The chemical problem here is a mixed surface. The target, an LprI-like N-terminal domain protein from Sphingobium, offers aromatic and aliphatic side chains from its helices and one strand, but lysine, arginine and aspartate sit close among them. A binder has to cover the greasy part without stranding the charges. The binder is a nanobody, a single antibody domain that reaches its target mainly through three loops, CDR1, CDR2 and CDR3. Every structure and every effect on binding described here is computed, not measured, and may be wrong.

Target sequence: MPVSAYAASCDAPRNGFDNVYCFAKVYMDLDRQLNENYVALMKLLNPAQKQVLRDGQRGWIAARDKQCYRSEGNSNAVNIDCALSTTRGRIQFLSDRLAECRGTGCNLSKLGRVGDS
Starting nanobody sequence: QVQLQESGGGLVQPGGSLRLSCAASGTISSIPLMGWYRQAPGKERELVASITRGGSAGYAESVEGRFTISRDNVKNTLYLQMNSLKPEDTAMYYCRDILGTSWGQGTQVTVSS

Co-folded model of the target and the binder:
Amino acid sequence: MPVSAYAASCDAPRNGFDNVYCFAKVYMDLDRQLNENYVALMKLLNPAQKQVLRDGQRGWIAARDKQCYRSEGNSNAVNIDCALSTTRGRIQFLSDRLAECRGTGCNLSKLGRVGDS
Amino acid sequence: QVQLQESGGGLVQPGGSLRLSCAASGTISSIPLMGWYRQAPGKERELVASITRGGSAGYAESVEGRFTISRDNVKNTLYLQMNSLKPEDTAMYYCRDILGTSWGQGTQVTVSS
């Protein structure tokens, strides 16, 4: 019944590696969801719109890295909560655009946005 | 986005050693957290070793004492030295910026007699 000794203890991380392992496991699932939404949305767009979304996504990655790779306090640290939160927000952003495209029509005015909204 | 390419896998006997390499198309010295993952057939990918920009390394319990992660910022290369290999280490191995958005092709490690 214990979910497991198979993984680093994510219920009670014992050290820095356990924290990184647990983050990496959660992030890997979020990254998969992000990619699934991105690919699905891309399939509904014409070439010019695809470029807008692609540029927006690259901009979002850059903005997340700048926000979450903090040198202050721990010069080599990643702010794990920041990375998870911003990625969840982007998953939702893409999901909203996808739902619009599958519904009454794509909301192209937001397609190139870098921010959360 | 830095592109990463894995190499160095192969077939080895139990107890053998391999050194995996991860070549980068760009500068890795600015990447704060890199790691090696592995995926055995039918299993999820799992992080087995991590290293910070400053060189602080960490390992999954299953490989600690046998695997050593290192990075060479001059050569833009991440390494995984794998010693005392066991059949359970058989997997496709991937290097990654842990906050990255893509995966390389990986390099296959097969440990069998």
């Amino acid at each position: 019944m214990p979910v497991s000794a198979y993984a680093a203890s994510c219920d009670a991380p014992r050290n820095g590696f356990d924290n990184v392992y647990c983050f990496a496991k959660v992030y890997m699932d979020l990254d998969r969801q992000l990619n699934e939404n991105y690919v699905a949305l891309m399939k509904l767009l014409n070439p010019a719109q695809k470029q807008v979304l692609r540029d927006g996504q690259r901009g979002w990655i850059a903005a997340r890295d700048k926000q979450c790779y903090r040198s202050e306090g721990n010069s080599n640290a990643v702010n794990i909560d920041c990375a998870l939160s911003t990625t969840r927000g982007r998953i939702q952003f893409l999901s909203d655009r996808l739902a619009e495209c599958r519904g009454t029509g794509c909301n192209l005015s937001k397609l190139g946005r870098v921010g959360d909204s | 986005q830095v592109q990463l390419q894995e190499s160095g896998g192969g077939l080895v006997q139990p107890g053998g050693s391999l050194r995996l390499s991860c070549a980068a198309s760009g500068t890795i010295s600015s990447i704060p957290l890199m790691g090696w993952y592995r995926q055995a057939p039918g299993k999820e990918r799992e992080l087995v070793a991590s290293i910070t920009r400053g060189g602080s390394a960490g390992y999954a319990e299953s490989v600690e004492g046998r695997f050593t992660i290192s990075r060479d910022n001059v050569k833009n290369t991440l390494y995984l030295q794998m010693n005392s290999l066991k059949p359970e280490d058989t997997a496709m191995y991937y290097c990654r910026d842990i906050l990255g958005t893509s995966w390389g092709q990986g390099t296959q490690v097969t440990v069998s007699s």

Numbering runs sequentially along each chain, so it differs from the usual antibody schemes. In the starting model, binder P32 and L33 (CDR1) lie against target Y69, V20 and V78. Binder L99 (CDR3) reaches target F23, Y27, Y69, V78 and A83, while R96 (CDR3) pairs with D31 and framework E44 pairs with K25. This design is the first current lead.

## Variant 1: R96S/T101L

Both mutations fall in CDR3. The variant scores far below the current lead, which stays in place. In the lead, binder R96 forms a salt bridge with target D31, and T101 rests against I61. The model can't place the variant reliably, so its new contacts can't be read. Serine has no charge to offer D31, which probably contributes, though the effect of T101L is not separated.

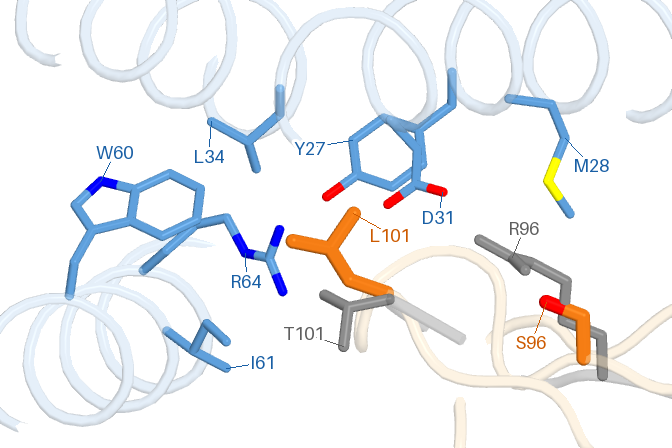
Close-up of R96S and T101L near target D31, I61 and R64, with the old side chains gray, the new ones orange and the target's residues blue. Here and below, any dashes link polar atoms that lie close in one sampled model; the text follows the consensus of the predictions, so the two can differ.

## Variant 2: S50L/G54W

Here two small CDR2 residues become large and nonpolar. The pair is expected to reduce affinity greatly, and the lead doesn't change. Binder S50 makes only light contact with target F17 and V20, and G54 only grazes N76. No dependable pose emerges for the variant. Tryptophan's bulk beside a polar asparagine may be part of the trouble, but the contacts don't settle which mutation matters.

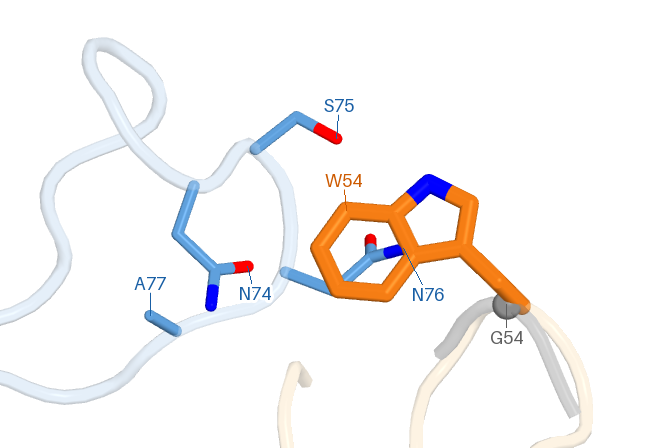
Close-up of G54W laid onto the earlier design's pose, near target S75, N76 and A77.

## Variant 3: P32S/G58I

One mutation is in CDR1, the other in CDR2. Together they are predicted to be strongly deleterious, so the lead is kept. Binder P32 lies against target Y69 and V78, whereas G58 has only slight contact with F17. Serine is smaller and more polar than proline, so it likely covers those two side chains less well. The variant has no trustworthy pose, and the share due to G58I is unknown.

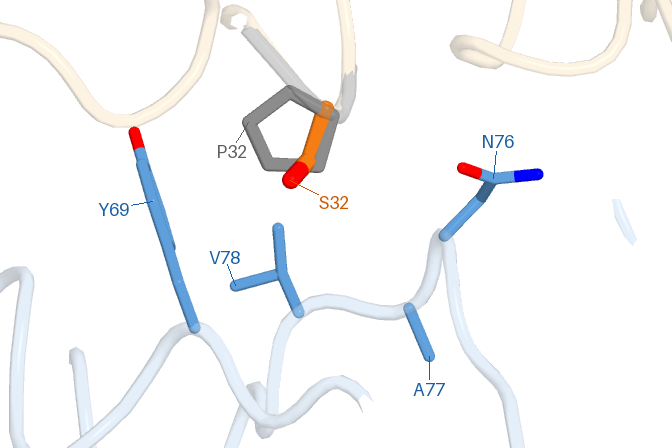
Close-up of P32S laid onto the earlier design's pose, near target Y69, N76, A77 and V78.

## Variant 4: L33Y/R53Q

L33Y is in CDR1 and R53Q in CDR2. This variant scores far above the lead and replaces it. L33 touches target V20 and V78; Y33 keeps both, adds F23, and its side chain hydrogen-bonds to the backbone of V78. R53 hardly meets N76, while Q53 sits against S75 and hydrogen-bonds to the backbone of N76.

The nanobody also shifts. The S30 backbone gains a hydrogen bond to N76 and P32 reaches A77, but E44 loses its salt bridge with K25. A plausible reason for the gain is that both new side chains can make polar bonds as well as contacts; their separate shares are unknown.

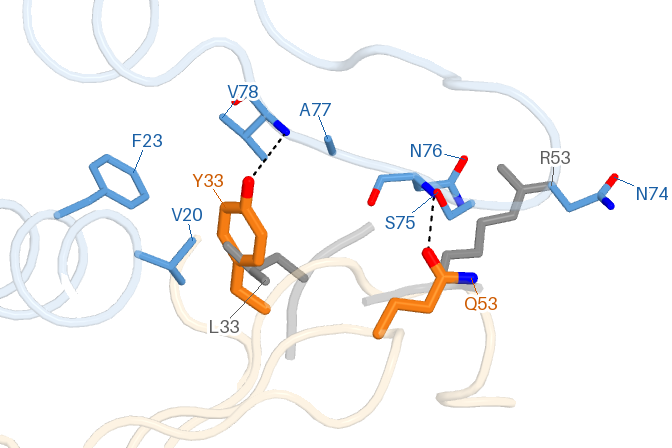
Close-up of L33Y and R53Q near target V20, F23, S75, N76 and V78.

## Variant 5: Y33K/S56T

With Y33 now in the lead, CDR1 takes a lysine there and CDR2 takes S56T. The predicted effect is heavily deleterious, and the lead stands. K33 keeps only V20, giving up target F23, V78 and the hydrogen bond to the V78 backbone. S56 touches F17, but T56 has no stable contact. The pose moves, costing the S30 bond to N76. A charged, non-aromatic chain probably suits this greasy patch poorly, although S56T came along with it.

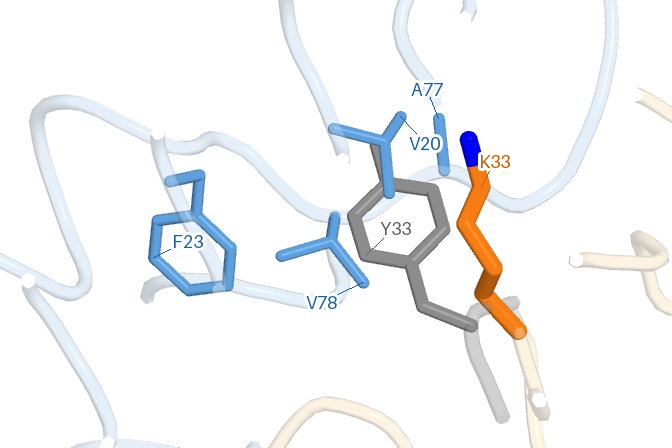
Close-up of Y33K near target V20, F23, A77 and V78.

## Variant 6: P32N

This single CDR1 mutation is expected to reduce affinity by a wide margin, leaving the lead as it was. Binder P32 now lies across target Y69, N76, A77 and V78. With asparagine there, the model no longer settles on a pose. Since nothing else changes, the loss belongs to this position. Asparagine's polar amide is likely a poor replacement for proline's nonpolar ring against Y69, A77 and V78.

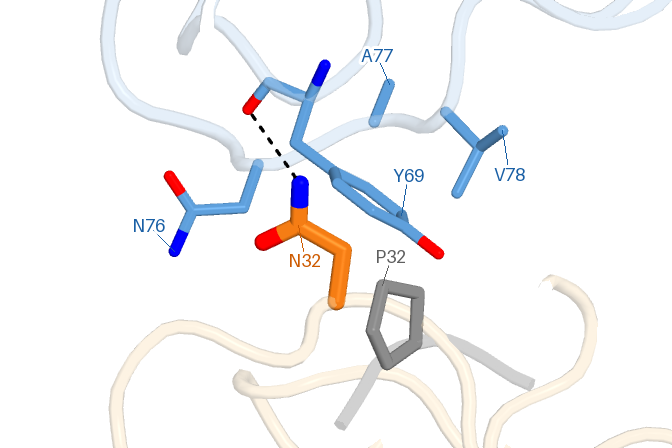
Close-up of P32N near target Y69, N76, A77 and V78.

## Variant 7: Y33L/G54D

CDR1 returns to the leucine of the starting design, and CDR2 gains an aspartate. The variant falls far below the lead, which carries on. L33 keeps V20 but loses target F23, V78 and the hydrogen bond to the V78 backbone. Neither G54 nor D54 holds a steady contact. S30 also loses its bond to N76. Leucine has no hydroxyl and can't replace tyrosine's polar bond, a likely factor even though G54D is not tested separately.

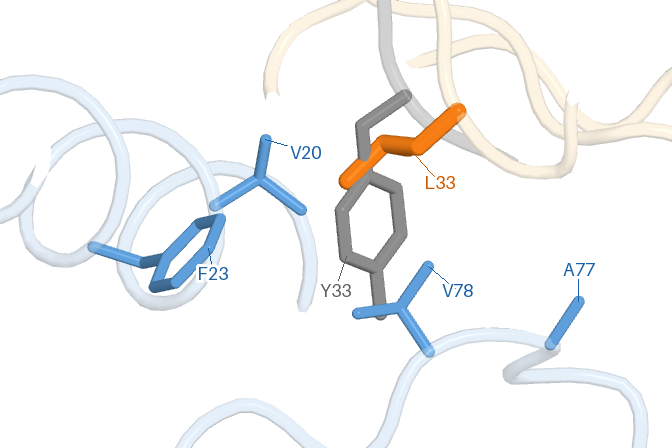
Close-up of Y33L near target V20, F23, A77 and V78.

## Variant 8: S30H/P32K

Both mutations are in CDR1. They are predicted to be severely deleterious together, and the lead is retained. In the lead, the backbone of binder S30 hydrogen-bonds to target N76, and P32 covers Y69, N76, A77 and V78. The variant has no reliable pose to compare. Lysine's positive charge is probably costly where proline met mostly nonpolar surface; what S30H adds can't be told.

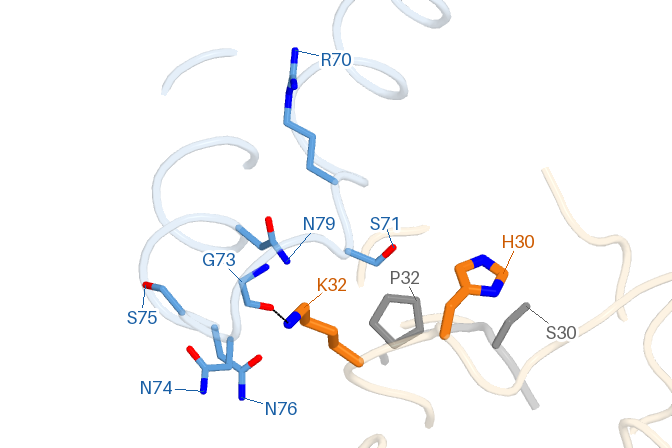
Close-up of S30H and P32K near target R70, S75, N76 and N79.

## Variant 9: L99M

This is a lone mutation in CDR3. It scores above the current lead and becomes the new one. L99 touches target F23, Y27, R64 and V78, and its backbone hydrogen-bonds to R64. M99 keeps all of this and also meets Y69 and A83. Nearby, Y33 gains A77 and I98 gains F23. Methionine's longer, flexible, nonpolar chain probably fills this pocket more fully than leucine does.

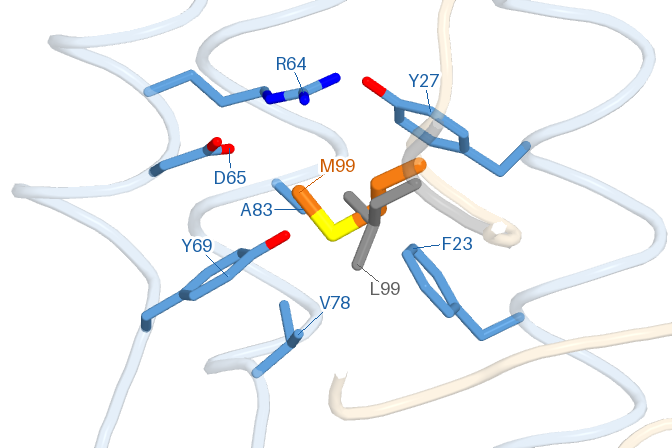
Close-up of L99M near target F23, Y27, R64, Y69, V78 and A83.

## Variant 10: Y33L/S56I

Leucine is tried again at position 33, this time with isoleucine at CDR2 position 56. The pair is expected to reduce affinity greatly, so M99 and the rest of the lead remain. L33 holds target F23 and V78 but loses V20, A77 and the hydrogen bond to the V78 backbone. I56 gains F17, while S50 loses Y21. The added greasy contact doesn't make up the deficit, and the missing hydroxyl is again a likely reason.

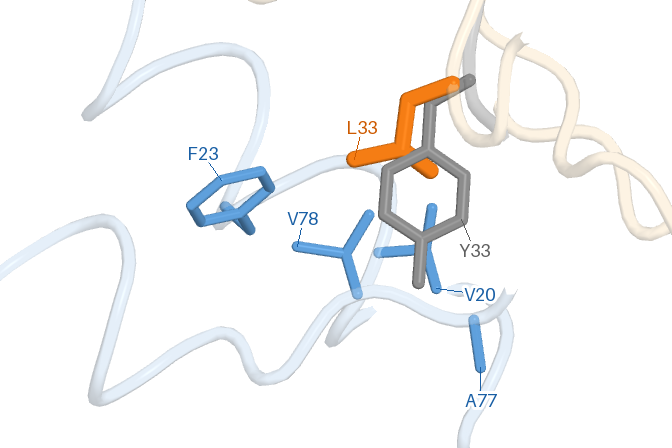
Close-up of Y33L near target V20, F23, A77 and V78.

## Variant 11: G54L/G58I

Two CDR2 glycines take on branched nonpolar side chains. The result is far below the lead, which is unaltered. G54 has only a light touch on target S75, and G58 on Y21. The variant can't be placed with confidence. Side chains this much larger than glycine may not fit so near the target, but with both changed at once neither can be singled out.

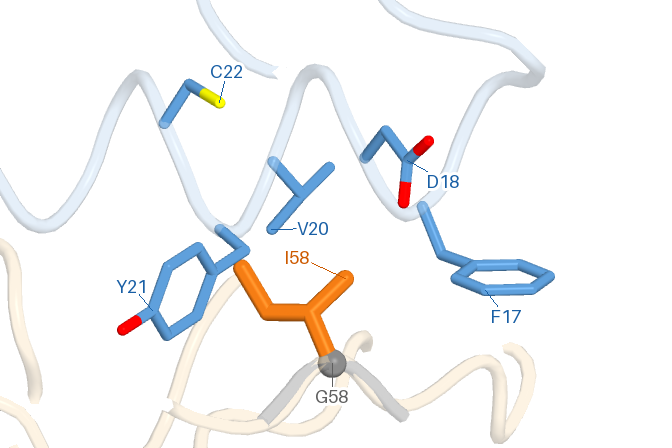
Close-up of G58I laid onto the earlier design's pose, near target F17, D18, V20 and Y21.

## Variant 12: S30T/Y33F

Both CDR1 mutations are small: S30T adds a methyl group, and Y33F removes a hydroxyl. Even so, the prediction is strongly deleterious and the lead holds. F33 keeps target F23 and V78 and gains I80, but loses V20, A77 and the bond to the V78 backbone. T30 only skims N76, without the backbone hydrogen bond of S30. Aromaticity at 33 apparently isn't enough without the hydroxyl, though S30T may share the blame.

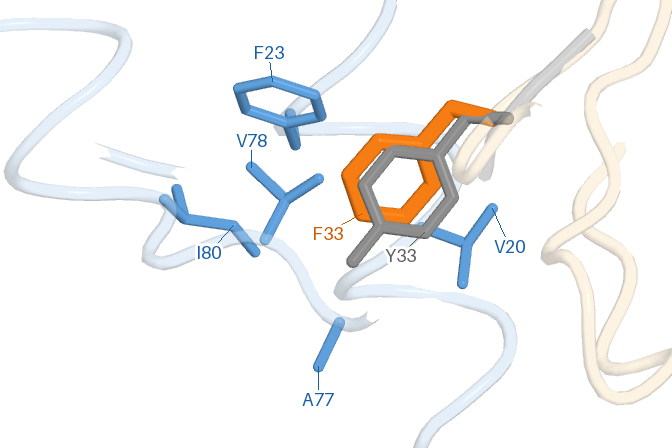
Close-up of Y33F near target V20, F23, V78 and I80.

## Variant 13: G100Y

A single CDR3 glycine becomes tyrosine. The variant scores below the lead, by a smaller margin than most of the losses so far, and isn't carried forward. Binder G100 makes only faint contact with target D31, and so does Y100. The neighboring T101 moves from I61 to D31. The large ring seems to add bulk without adding contact, perhaps disturbing T101 on the way.

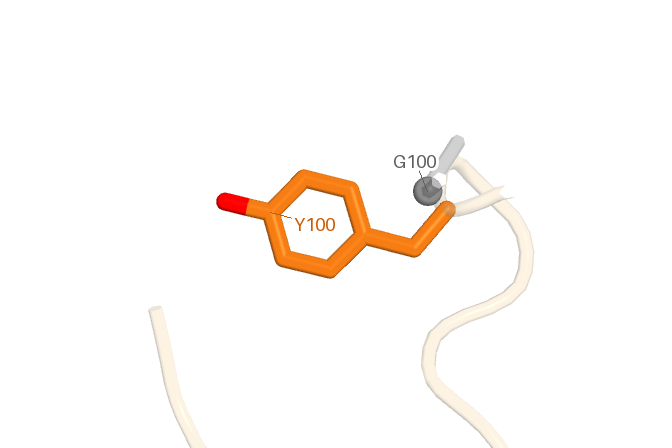
Close-up of G100Y, where no target residue is close enough to be drawn.

## Variant 14: P32Y/T52K

P32Y is in CDR1 and T52K in CDR2. Together they are expected to lower affinity sharply, and the lead persists. Y32 keeps target N76, A77 and V78 but loses Y69. Position 52 touches V20 before and after. Around them, S30 loses its bond to N76, and Y33 loses A77 and its bond to the V78 backbone. Tyrosine is much larger than proline and may push CDR1 out of place, but T52K can't be excluded as a cause.

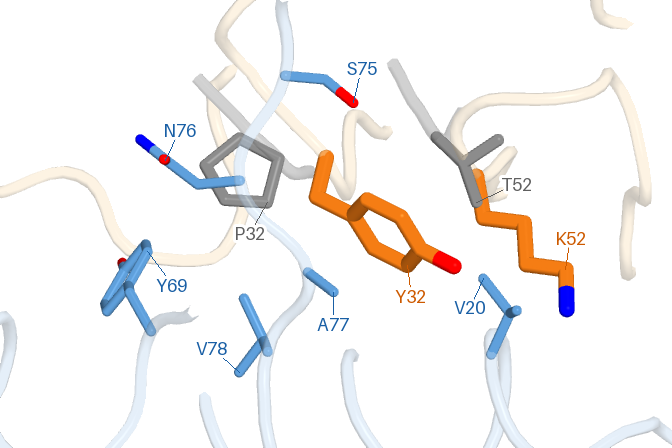
Close-up of P32Y and T52K near target V20, Y69, N76, A77 and V78.

## Variant 15: S50Y/I98V

One mutation enlarges a CDR2 side chain, and the other trims a CDR3 one. The variant is predicted to be beneficial and takes over as lead. S50 touches only target Y21; Y50 meets D18, V20 and Y21 and hydrogen-bonds to D18. V98 keeps the F23 and A24 contacts of I98. R45 and W103 gain M28, while M99 loses A83. Tyrosine's mix of ring and hydroxyl plausibly suits this mixed patch, but the two mutations aren't separated.

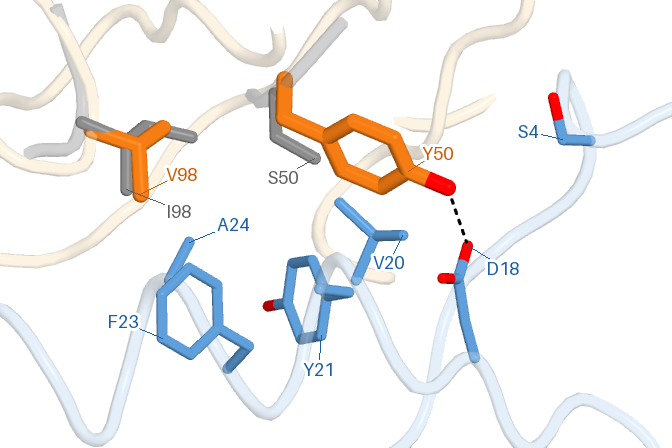
Close-up of S50Y and I98V near target D18, V20, Y21, F23 and A24.

## Variant 16: Y33H/T101Q

Histidine replaces Y33 in CDR1, and glutamine replaces T101 in CDR3. The variant lands far below the lead, which continues. Y33 contacts target V20, F23 and V78 and bonds to the V78 backbone; T101 lies against I61. No convincing pose is found for the variant. Histidine is aromatic but smaller and more polar than tyrosine, so it may cover the patch less well. The role of T101Q stays open.

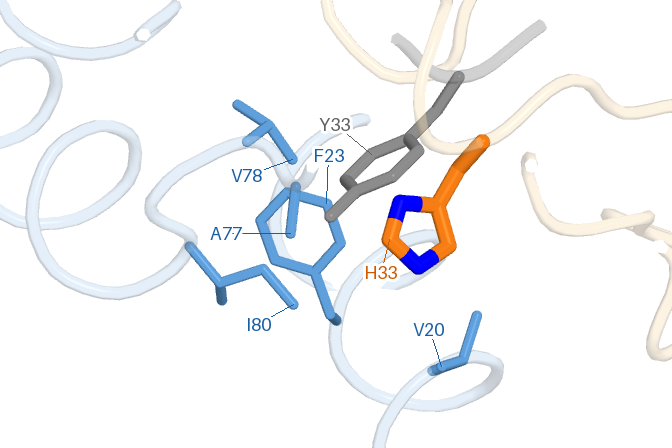
Close-up of Y33H near target V20, F23, V78 and I80.

## Variant 17: P32Q/A57L

CDR1 takes a glutamine and CDR2 a leucine. A large loss of affinity is predicted, and the lead survives. Q32 keeps target Y69 and V78 but drops N76 and A77. Position 57 has no steady contact in either design. The pose shifts: S30 loses N76, and Y33 loses F23 and its bond to the V78 backbone, while E46 gains a hydrogen bond to Y21. Glutamine's polar, flexible chain is probably a weaker anchor than proline, with A57L an unresolved partner.

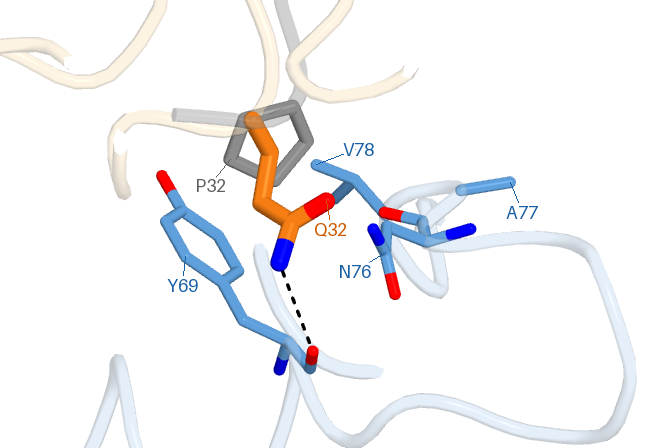
Close-up of P32Q near target Y69, N76, A77 and V78.

## Variant 18: Y33L/M99F

The mutations pair CDR1 with CDR3, at two residues that both touch target F23 and V78. This variant is expected to bind far more weakly than the lead, which is kept. M99 also contacts Y27 and R64, with a backbone hydrogen bond to R64. The variant's pose is too uncertain to read. Losing the Y33 hydroxyl is a likely contributor; whether phenylalanine fits at 99 remains unclear.

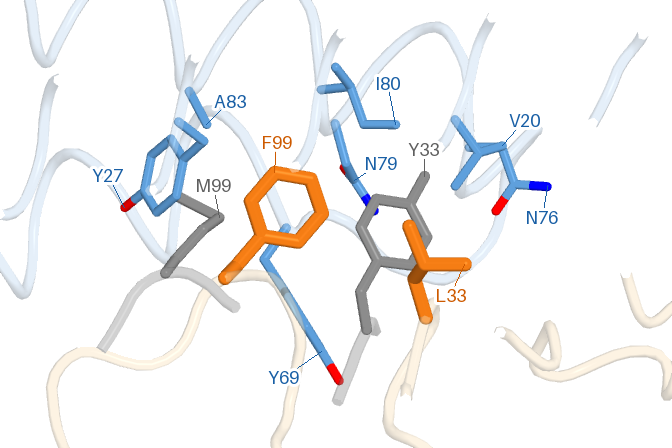
Close-up of Y33L and M99F near target V20, Y27, Y69 and A83.

## Variant 19: Q53L/Y59R

Both mutations are in CDR2. They score far below the lead, which is not replaced. L53 just grazes target N76, losing S75 and the hydrogen bond to the N76 backbone. Y59 touches A5 and shares a backbone-to-backbone bond with A8; R59 has only a slight contact with F17. The pose shifts, and Y33 loses its bond to V78. Leucine can't make the polar bond of Q53, a probable factor alongside Y59R.

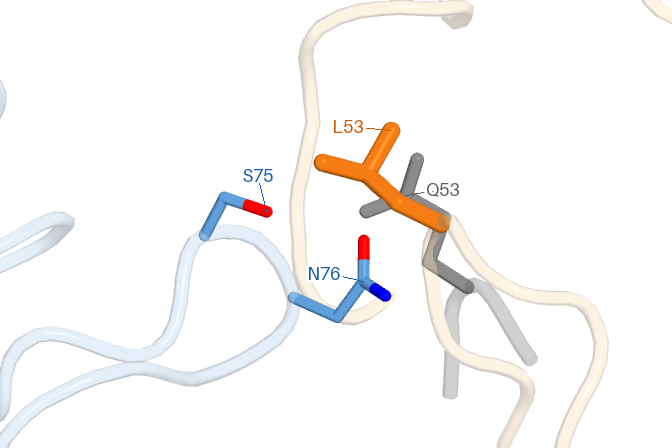
Close-up of Q53L near target S75 and N76.

The overall best is therefore the lead from variant 15, which carries L33Y, S50Y, R53Q, I98V and L99M. It is predicted to bind far better than the starting design.

Best design sequence: QVQLQESGGGLVQPGGSLRLSCAASGTISSIPYMGWYRQAPGKERELVAYITQGGSAGYAESVEGRFTISRDNVKNTLYLQMNSLKPEDTAMYYCRDVMGTSWGQGTQVTVSS

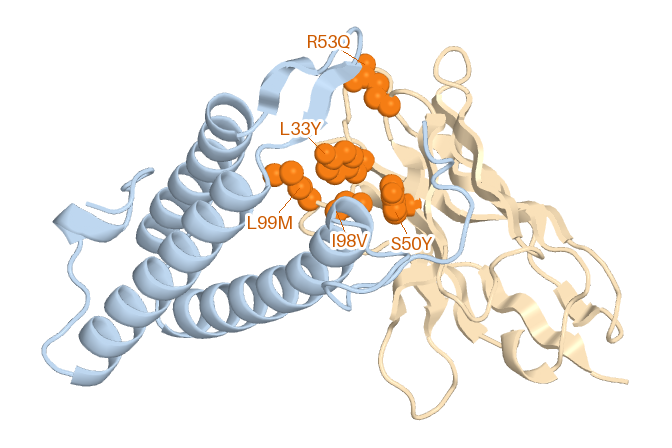
The whole final complex, with the target pale blue, the binder pale orange and the side chains that differ from the start shown as orange spheres.

## What this target wants from a binder

The predictions favor a CDR1 that pairs a compact nonpolar residue with a tyrosine. P32 covers target Y69, N76, A77 and V78, and every replacement tried scores far lower; asparagine does so alone, while serine, lysine, tyrosine and glutamine came with partners. At 33, tyrosine combines greasy contact with V20, F23 and V78 and a bond to the V78 backbone. Lysine, leucine, phenylalanine and histidine all fare much worse there, though always beside a second mutation.

In CDR2, the predictions favor side chains that are partly polar: Q53 toward S75 and N76, and Y50 toward D18, V20 and Y21. Leucine does badly at both positions, again only in pairs. Glycines 54 and 58 are best left small, a tentative lesson because each was always changed with something else.

In CDR3, a flexible nonpolar residue at 99 is favored, and methionine's gain over leucine is isolated. Glycine is preferred to tyrosine at 100. Keeping R96 opposite target D31 looks prudent, but its loss was tested only together with T101L. Overall, the predictions advise against placing charge or bare polarity on the V20, F23 and V78 patch, and against giving up polar bonds to the N76 to V78 strand for grease alone.